# Reading a Nanobody Interface, One Change at a Time

Some protein surfaces offer a binder one kind of chemistry. This one offers two, side by side: a greasy, aromatic patch that wants to be covered, and a fringe of charges that want partners. A binder must bury the first without stranding the second.

The target is an FCD domain-containing protein from Clostridium, and the sequence shown may be one domain of it. FCD domains are best known as the ligand-sensing part of certain bacterial transcription regulators. The binder is a nanobody, a single antibody domain that makes contact mainly through three loops, CDR1, CDR2 and CDR3. Every structure and every verdict on binding here is computed; none is a laboratory measurement.

Target sequence: MNLYEMTKNEVLEMEYNKLNKQMQEIWNQQLKNPNGWTKTKFERVIAEHKVAIMDAIWTGKIIDDKVLNDYSDIQERFKKEIGENKNIKYKF

Starting nanobody: QVKLQESGGGLVQPGESLTLSCAVSVRISDDWVVGWYRQAPGKQREMVASIYGADILIYLDSVKGRFTVSRDNTKNTVKLQMNSLKPEDTAIYYCNARLTSGSSPRRYWGQGTQVTVSS

Numbering runs sequentially along each chain, not by an antibody scheme. On the target, the site lies mostly on helices. Val51, Met54, Trp58, Ile74 and Phe78 supply greasy surface, and Phe92 adds another ring from a loop. Around them sit the acids Glu43, Asp55 and Asp73 and the bases Arg44, Lys50 and Arg77. The modelling cannot place the starting nanobody on this surface with any certainty, so the first comparisons have no reliable contacts to lean on.

## Step 1: W32D + G53M

Two binder loops change together. In CDR1, Trp32, a large aromatic residue, becomes the small acid Asp. In CDR2, Gly53, which has no side chain, becomes the long, greasy Met. Neither old residue has a dependable target contact.

Predicted binding is weaker, and the best design so far stays as it was. The new residues have no trustworthy contacts either, so the model offers no explanation and cannot separate the two changes.

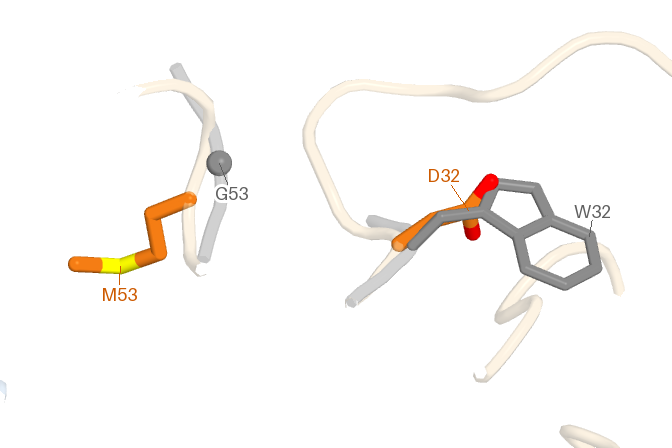
W32D and G53M in close-up, old side chains gray and new ones orange, with the old binder laid onto the new pose; target residues would be blue, but none is close enough to be drawn. Here and below, any dashes link polar atoms that lie close in one sampled model; a bond that most other predictions lack is treated as absent in the text.

## Step 2: Y52I

Tyr52 sits in CDR2 of the binder. Its side chain combines an aromatic ring with a polar hydroxyl; Ile is greasy and branched, with neither feature. The contacts of Tyr52 are still unknown at this stage.

The variant comes out behind in the prediction and is not kept. Its own placement is also uncertain. Losing the ring and hydroxyl may matter, but that is an inference from chemistry, not from visible contacts.

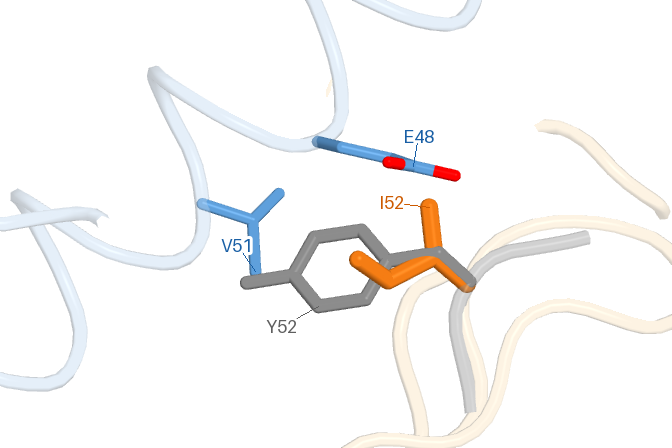
Y52I, with the old binder laid onto the new pose, near target residues Glu48 and Val51.

## Step 3: Y52M

The same binder position changes again, still starting from Tyr52. Met is longer and more flexible than Ile, but it too lacks the ring and the hydroxyl.

This change is expected to reduce affinity, so Tyr52 remains. No reliable contact appears for Met52. The result is consistent with a preference for Tyr, though the reason stays tentative while the placement is unsettled.

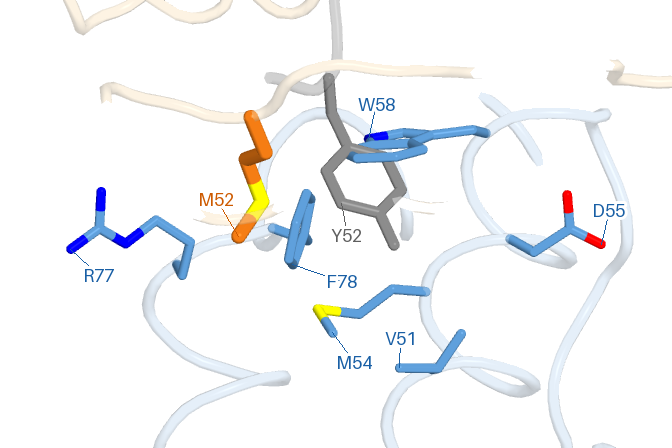
Y52M near target residues Val51, Met54, Asp55, Trp58, Arg77 and Phe78.

## Step 4: G102D

Gly102 lies in CDR3 of the binder. Replacing it with Asp adds a side chain and a negative charge, and usually takes away some backbone freedom. Gly102 has no dependable contact beforehand.

Predicted binding is weaker here too, and Gly102 stays. With neither version placed firmly, the contacts cannot say whether charge, bulk or lost flexibility is to blame.

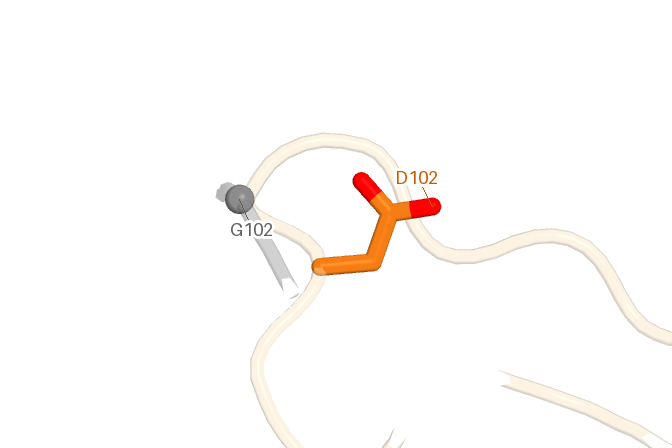
G102D, with the old binder laid onto the new pose; no target residue is close enough to be drawn.

## Step 5: D30N + T100S

This step pairs a CDR1 change with a CDR3 change. Asp30 becomes Asn, which is similar in size but uncharged. Thr100 becomes Ser, which keeps the hydroxyl and loses a methyl group. Neither old residue has a reliable contact.

Predicted binding is far stronger, and both changes are carried forward. The nanobody now has a believable placement: Asn30 grazes the target's Trp58, and Ser100 rests against Thr59. Removing a charge near an aromatic residue may help, but the two changes arrive together and neither can claim the gain.

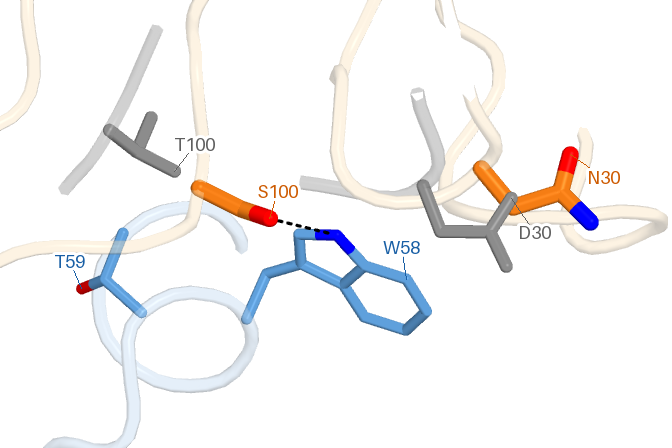
D30N and T100S near target residues Trp58 and Thr59.

## Step 6: I56M

Ile56, in CDR2 of the binder, lies against the target's Phe78. Met is also greasy, but its unbranched chain is longer and more flexible.

The variant comes out ahead in the prediction, and Met56 joins the best design so far. It reaches Met54, Ile74, Arg77 and Phe92 on the target. The whole placement shifts as well: binder Glu46 meets target Arg44, binder Met47 meets target Ala47, and binder Asp55 forms a salt bridge with target Arg77. In exchange, Tyr52 leaves Phe78, Arg98 leaves target Asp55, and a hydrogen bond from the backbone of Leu57 to Arg77 disappears. The likely benefit is broader greasy coverage, though the shift contributes contacts of its own.

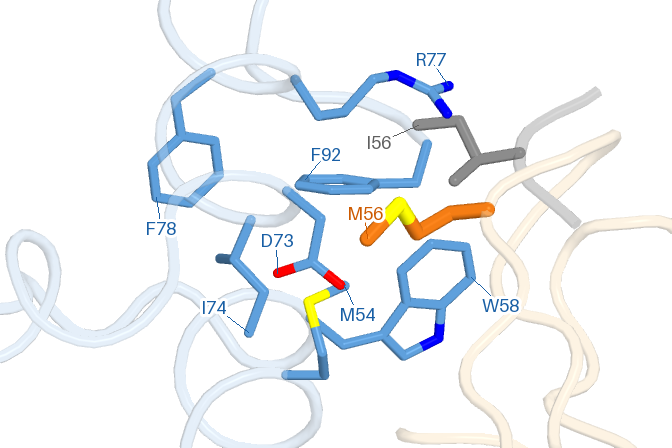
I56M near target residues Met54, Trp58, Asp73, Ile74, Arg77, Phe78 and Phe92.

## Step 7: V33I + S100V

In the current placement, binder residues Val33 in CDR1 and Ser100 in CDR3 both rest against the target's Trp58. Val33 becomes Ile, one carbon larger. Ser100 becomes Val, trading a hydroxyl for greasy surface.

This pair is expected to reduce affinity by a wide margin, and neither change is kept. The firm placement vanishes, and both contacts with it. Extra bulk at position 33 could crowd Trp58, but the paired test leaves that unproven.

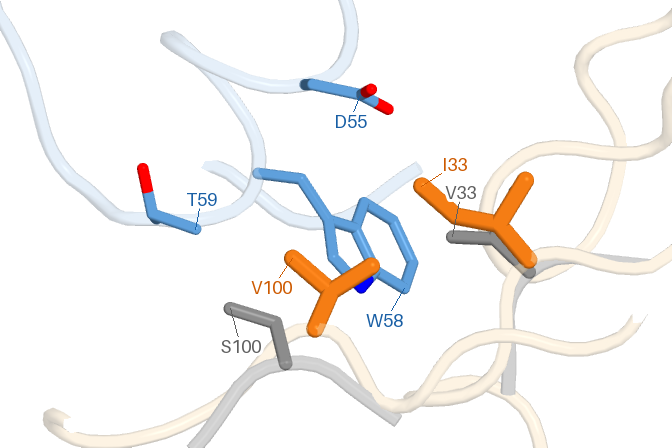
V33I and S100V, with the variant laid onto the earlier design's pose, near target residues Asp55, Trp58 and Thr59.

## Step 8: V33W + G53A

Val33 changes again, this time to the much larger Trp. Alongside it, Gly53 in CDR2 becomes Ala, gaining a single methyl group. Val33 lies against target Trp58, while Gly53 makes only slight contact with Trp58 and Phe92.

Predicted binding is much weaker, and the best design so far is unchanged. Again the model loses its hold on the placement. Both changes add volume close to Trp58, so crowding is a reasonable inference, but which one matters more is unknown.

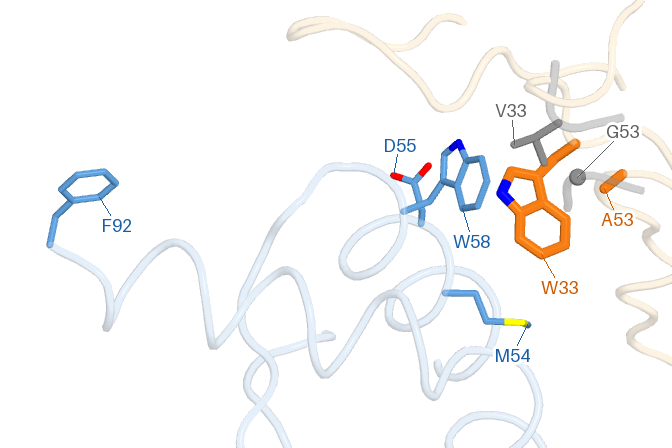
V33W and G53A near target residues Met54, Asp55, Trp58 and Phe92.

## Step 9: S100W

Position 100 in CDR3 now changes alone. Ser100, small and polar, touches the target's Trp58. Trp brings a broad aromatic surface in its place.

The change is expected to enhance affinity, and Trp100 is carried forward. It covers target residues Asp55, Trp58 and Thr59. The probable reason is simple: a large aromatic side chain can bury more of the neighboring Trp58 than Ser can.

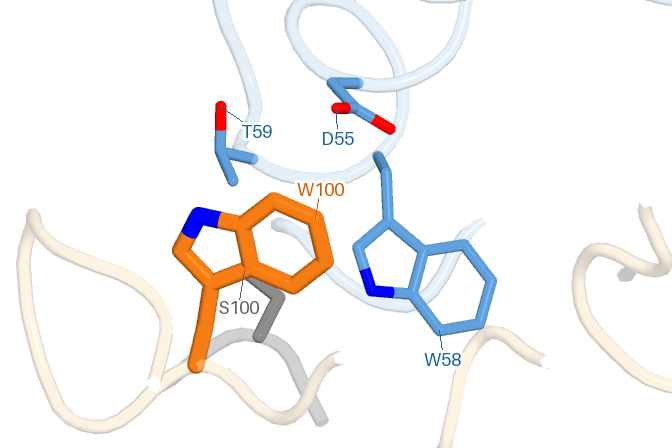
S100W near target residues Asp55, Trp58 and Thr59.

## Step 10: G53D

Gly53 in CDR2 lightly touches the target's Trp58 and Phe92. Asp adds both a side chain and a negative charge at this point.

The variant falls far behind in the prediction, so Gly53 stays. No firm placement survives. Here the change stands alone, and the likely problem is a charged group, with added bulk, pushed toward two aromatic residues.

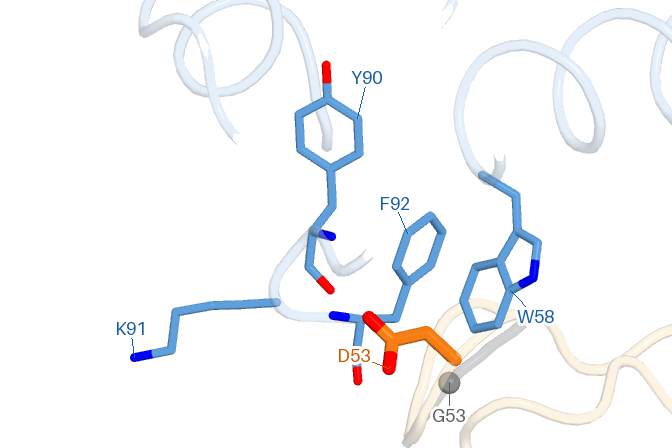
G53D, with the variant laid onto the earlier design's pose, near target residues Trp58, Tyr90, Lys91 and Phe92.

## Step 11: V34L

Val34 is in CDR1 but has no lasting contact with the target. Leu is slightly larger and equally greasy.

Predicted binding is essentially unchanged, and Val34 is retained. Leu34 does not reach the target either. Hydrogen bonds from the backbones of binder Asp61 and Ser62 to target Glu43 are lost, yet the prediction hardly registers it. The mild swap away from the interface fits the level result.

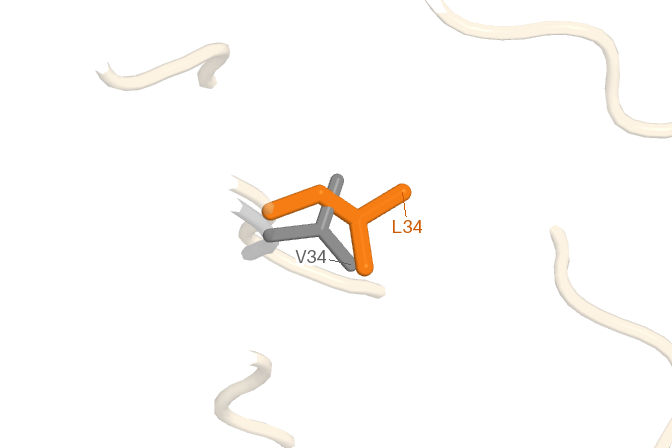
V34L; no target residue is close enough to be drawn.

## Step 12: L57T

Leu57, in CDR2 of the binder, also lacks a lasting target contact in the current placement. Thr is smaller and more polar.

The two versions come out level in the prediction, and Leu57 remains. Thr57 makes no lasting contact either, which probably explains why the loss of greasy surface goes unnoticed.

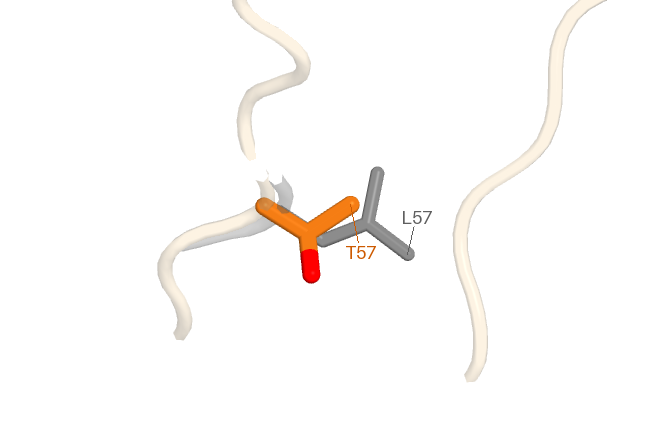
L57T; no target residue is close enough to be drawn.

## Step 13: Y52N

With a firm placement available, the role of Tyr52 is visible. It lies against the target's Met54, Asp55, Trp58 and Phe92, and it hydrogen-bonds to Asp55. Asn is polar and can still form hydrogen bonds, but it is smaller and has no ring.

This change is expected to reduce affinity severely, and Tyr52 stays. The placement is lost. The missing aromatic surface is the likeliest cause, and it is also missing from the Ile and Met variants that fell behind earlier.

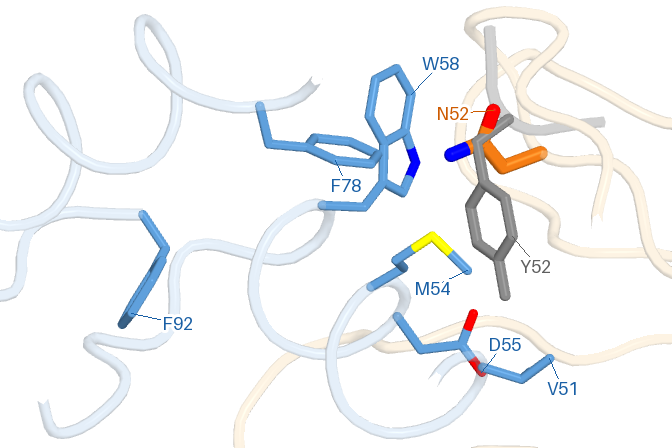
Y52N near target residues Val51, Met54, Asp55, Trp58, Phe78 and Phe92.

## Step 14: I58H

Ile58, in CDR2 of the binder, rests against the target's Lys50 and Met54. His replaces a greasy side chain with a polar ring that can carry a positive charge.

Predicted binding is far weaker, and Ile58 is kept. The model no longer finds a firm placement. His is likely a poorer match for Met54, and any positive charge would be unwelcome beside Lys50.

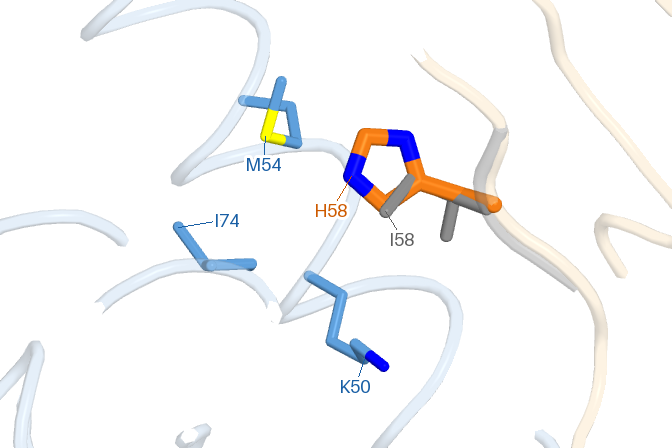
I58H, with the variant laid onto the earlier design's pose, near target residues Lys50, Met54 and Ile74.

## Step 15: D31E

Asp31 in CDR1 grazes the target's Trp58. Glu keeps the negative charge and extends the side chain by one carbon.

The prediction sees no real difference, so Asp31 remains. Glu31 grazes Trp58 in the same way. A conserved charge at the margin of the interface would be expected to matter little.

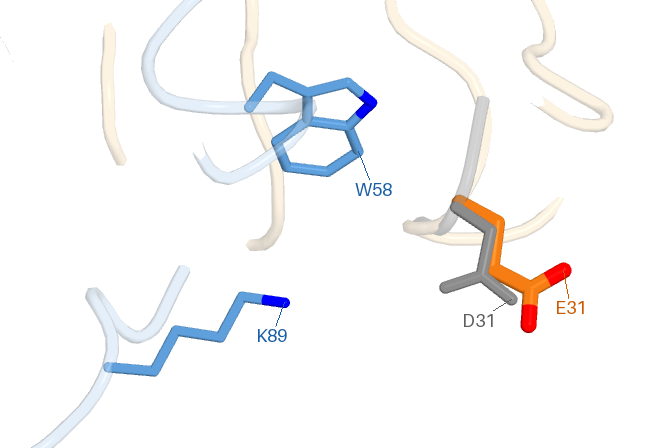
D31E near target residues Trp58 and Lys89.

## Step 16: A54E + W100T

Ala54 in CDR2 brushes the target's Phe92 and becomes Glu, which is longer and charged. Trp100 in CDR3 covers Asp55, Trp58 and Thr59 and becomes Thr, which is small and polar.

The double variant is predicted to bind much more weakly, and neither change is kept. Glu54 has no lasting contact, and Thr100 touches Trp58 and Thr59 only lightly. The placement shifts, Tyr52 leaves Phe92, and the backbone hydrogen bonds from Asp61 and Ser62 to Glu43 go. Lost aromatic cover at position 100 is a plausible cause, in line with the earlier gain from Ser to Trp, but Glu54 may share the blame.

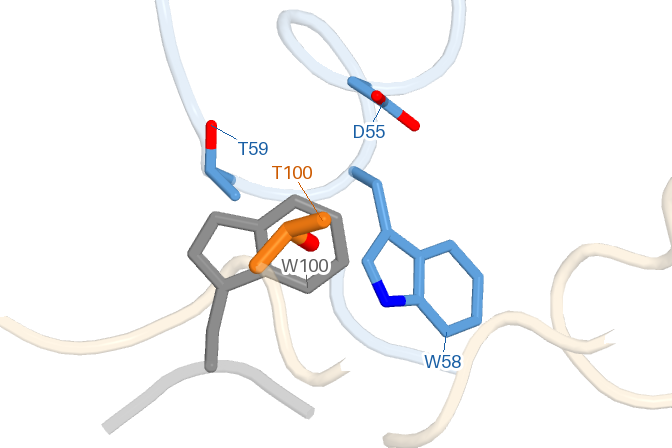
W100T near target residues Asp55, Trp58 and Thr59.

## Step 17: M56H + R98H

Met56 in CDR2 spans the target's Met54, Ile74, Arg77, Phe78 and Phe92. Arg98 in CDR3 forms a salt bridge with target Asp55. Both become His, which is less greasy than Met and less reliably charged than Arg.

The pair drops far behind in the prediction, and both original residues stay. No firm placement remains. Weaker greasy contact and a weaker charge pairing could each contribute; the test does not divide them.

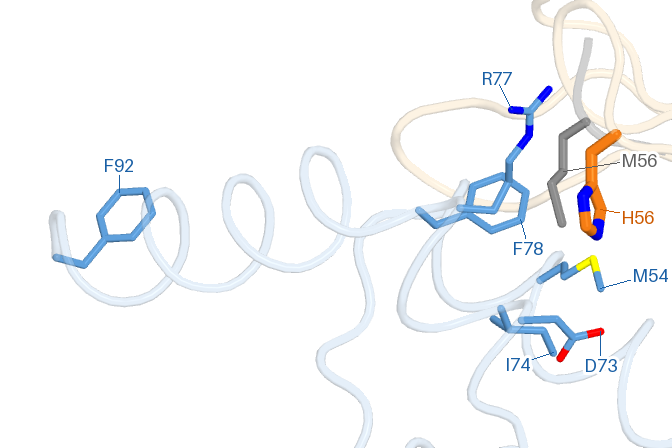
M56H near target residues Met54, Asp73, Ile74, Arg77, Phe78 and Phe92.

## Step 18: A54I + M56F

Two CDR2 residues change. Ala54, which brushes the target's Phe92, becomes the larger, greasier Ile. Met56, with its wide reach over the patch, becomes the rigid aromatic Phe.

Predicted binding is about the same, so the best design so far keeps Ala54 and Met56. Ile54 now rests against Phe92, while Phe56 covers Met54, Asp73, Ile74 and Arg77 but gives up Phe78 and Phe92. Tyr52 also leaves Phe92, and the Asp61 backbone hydrogen bond to Glu43 is lost. Greasy contacts gained and lost may roughly cancel.

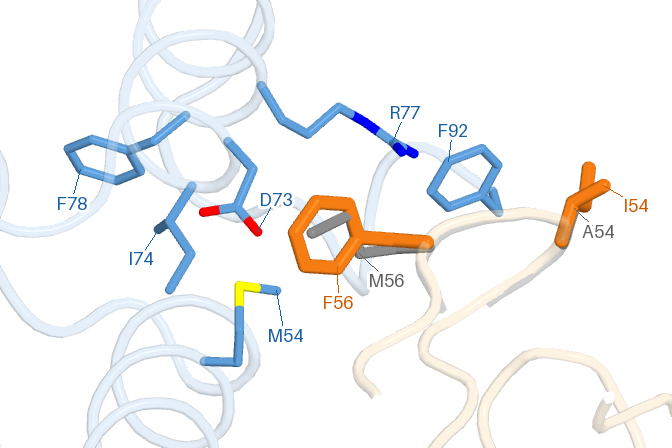
A54I and M56F near target residues Met54, Asp73, Ile74, Arg77, Phe78 and Phe92.

## The final design

The overall best is the starting nanobody with D30N, I56M and T100W, the last reached by way of Ser. Its predicted binding is far stronger than the start's, and its modelled placement is firm.

Final nanobody: QVKLQESGGGLVQPGESLTLSCAVSVRISNDWVVGWYRQAPGKQREMVASIYGADMLIYLDSVKGRFTVSRDNTKNTVKLQMNSLKPEDTAIYYCNARLWSGSSPRRYWGQGTQVTVSS

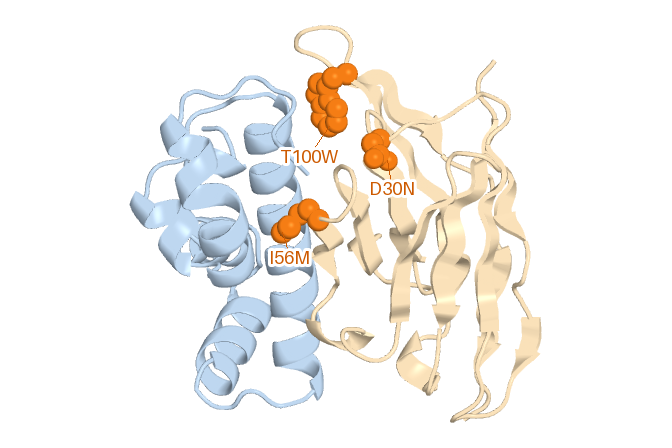
The whole final complex, with the target pale blue, the binder pale orange and the side chains that differ from the start shown as orange spheres.

## What this target wants from a binder

The predictions favor a greasy, aromatic core held in place by a few well-matched charges. In CDR2, position 52 wants Tyr: Ile, Met and Asn all fall behind, and only Tyr offers both a ring over Trp58 and Phe92 and a hydroxyl near Asp55. Position 56 wants a long greasy side chain. Met is favored over Ile, and Phe comes out level, though only when tested with Ile54. Position 58 wants to stay greasy, since His alone is costly.

In CDR3, position 100 favors a broad aromatic residue against Trp58; Trp beats Ser in a direct comparison. The failures of Val and Thr there came with other changes and are less clear. Arg98 pairs with target Asp55, just as binder Asp55 pairs with target Arg77. These opposite charges look worth keeping, although Arg98 was tested only alongside another change and binder Asp55 was never varied.

Near Trp58, space seems limited. Val33 is best left alone for now, as both larger replacements failed, but each had a partner change. Gly53 should not become Asp, and the results with Ala and Met, also paired, give no encouragement for other side chains. Asn30 belongs to the favored design, but its separate value is unknown.

Positions 31, 34 and 57 tolerate the mild changes tried, so they offer room to adjust other properties. What to avoid is clearer: polar replacements for the greasy CDR2 contacts, and new charge beside Trp58 and Phe92. One untested opening remains in the framework, where binder Lys64 sits near target Lys50, two like charges that would be expected to repel.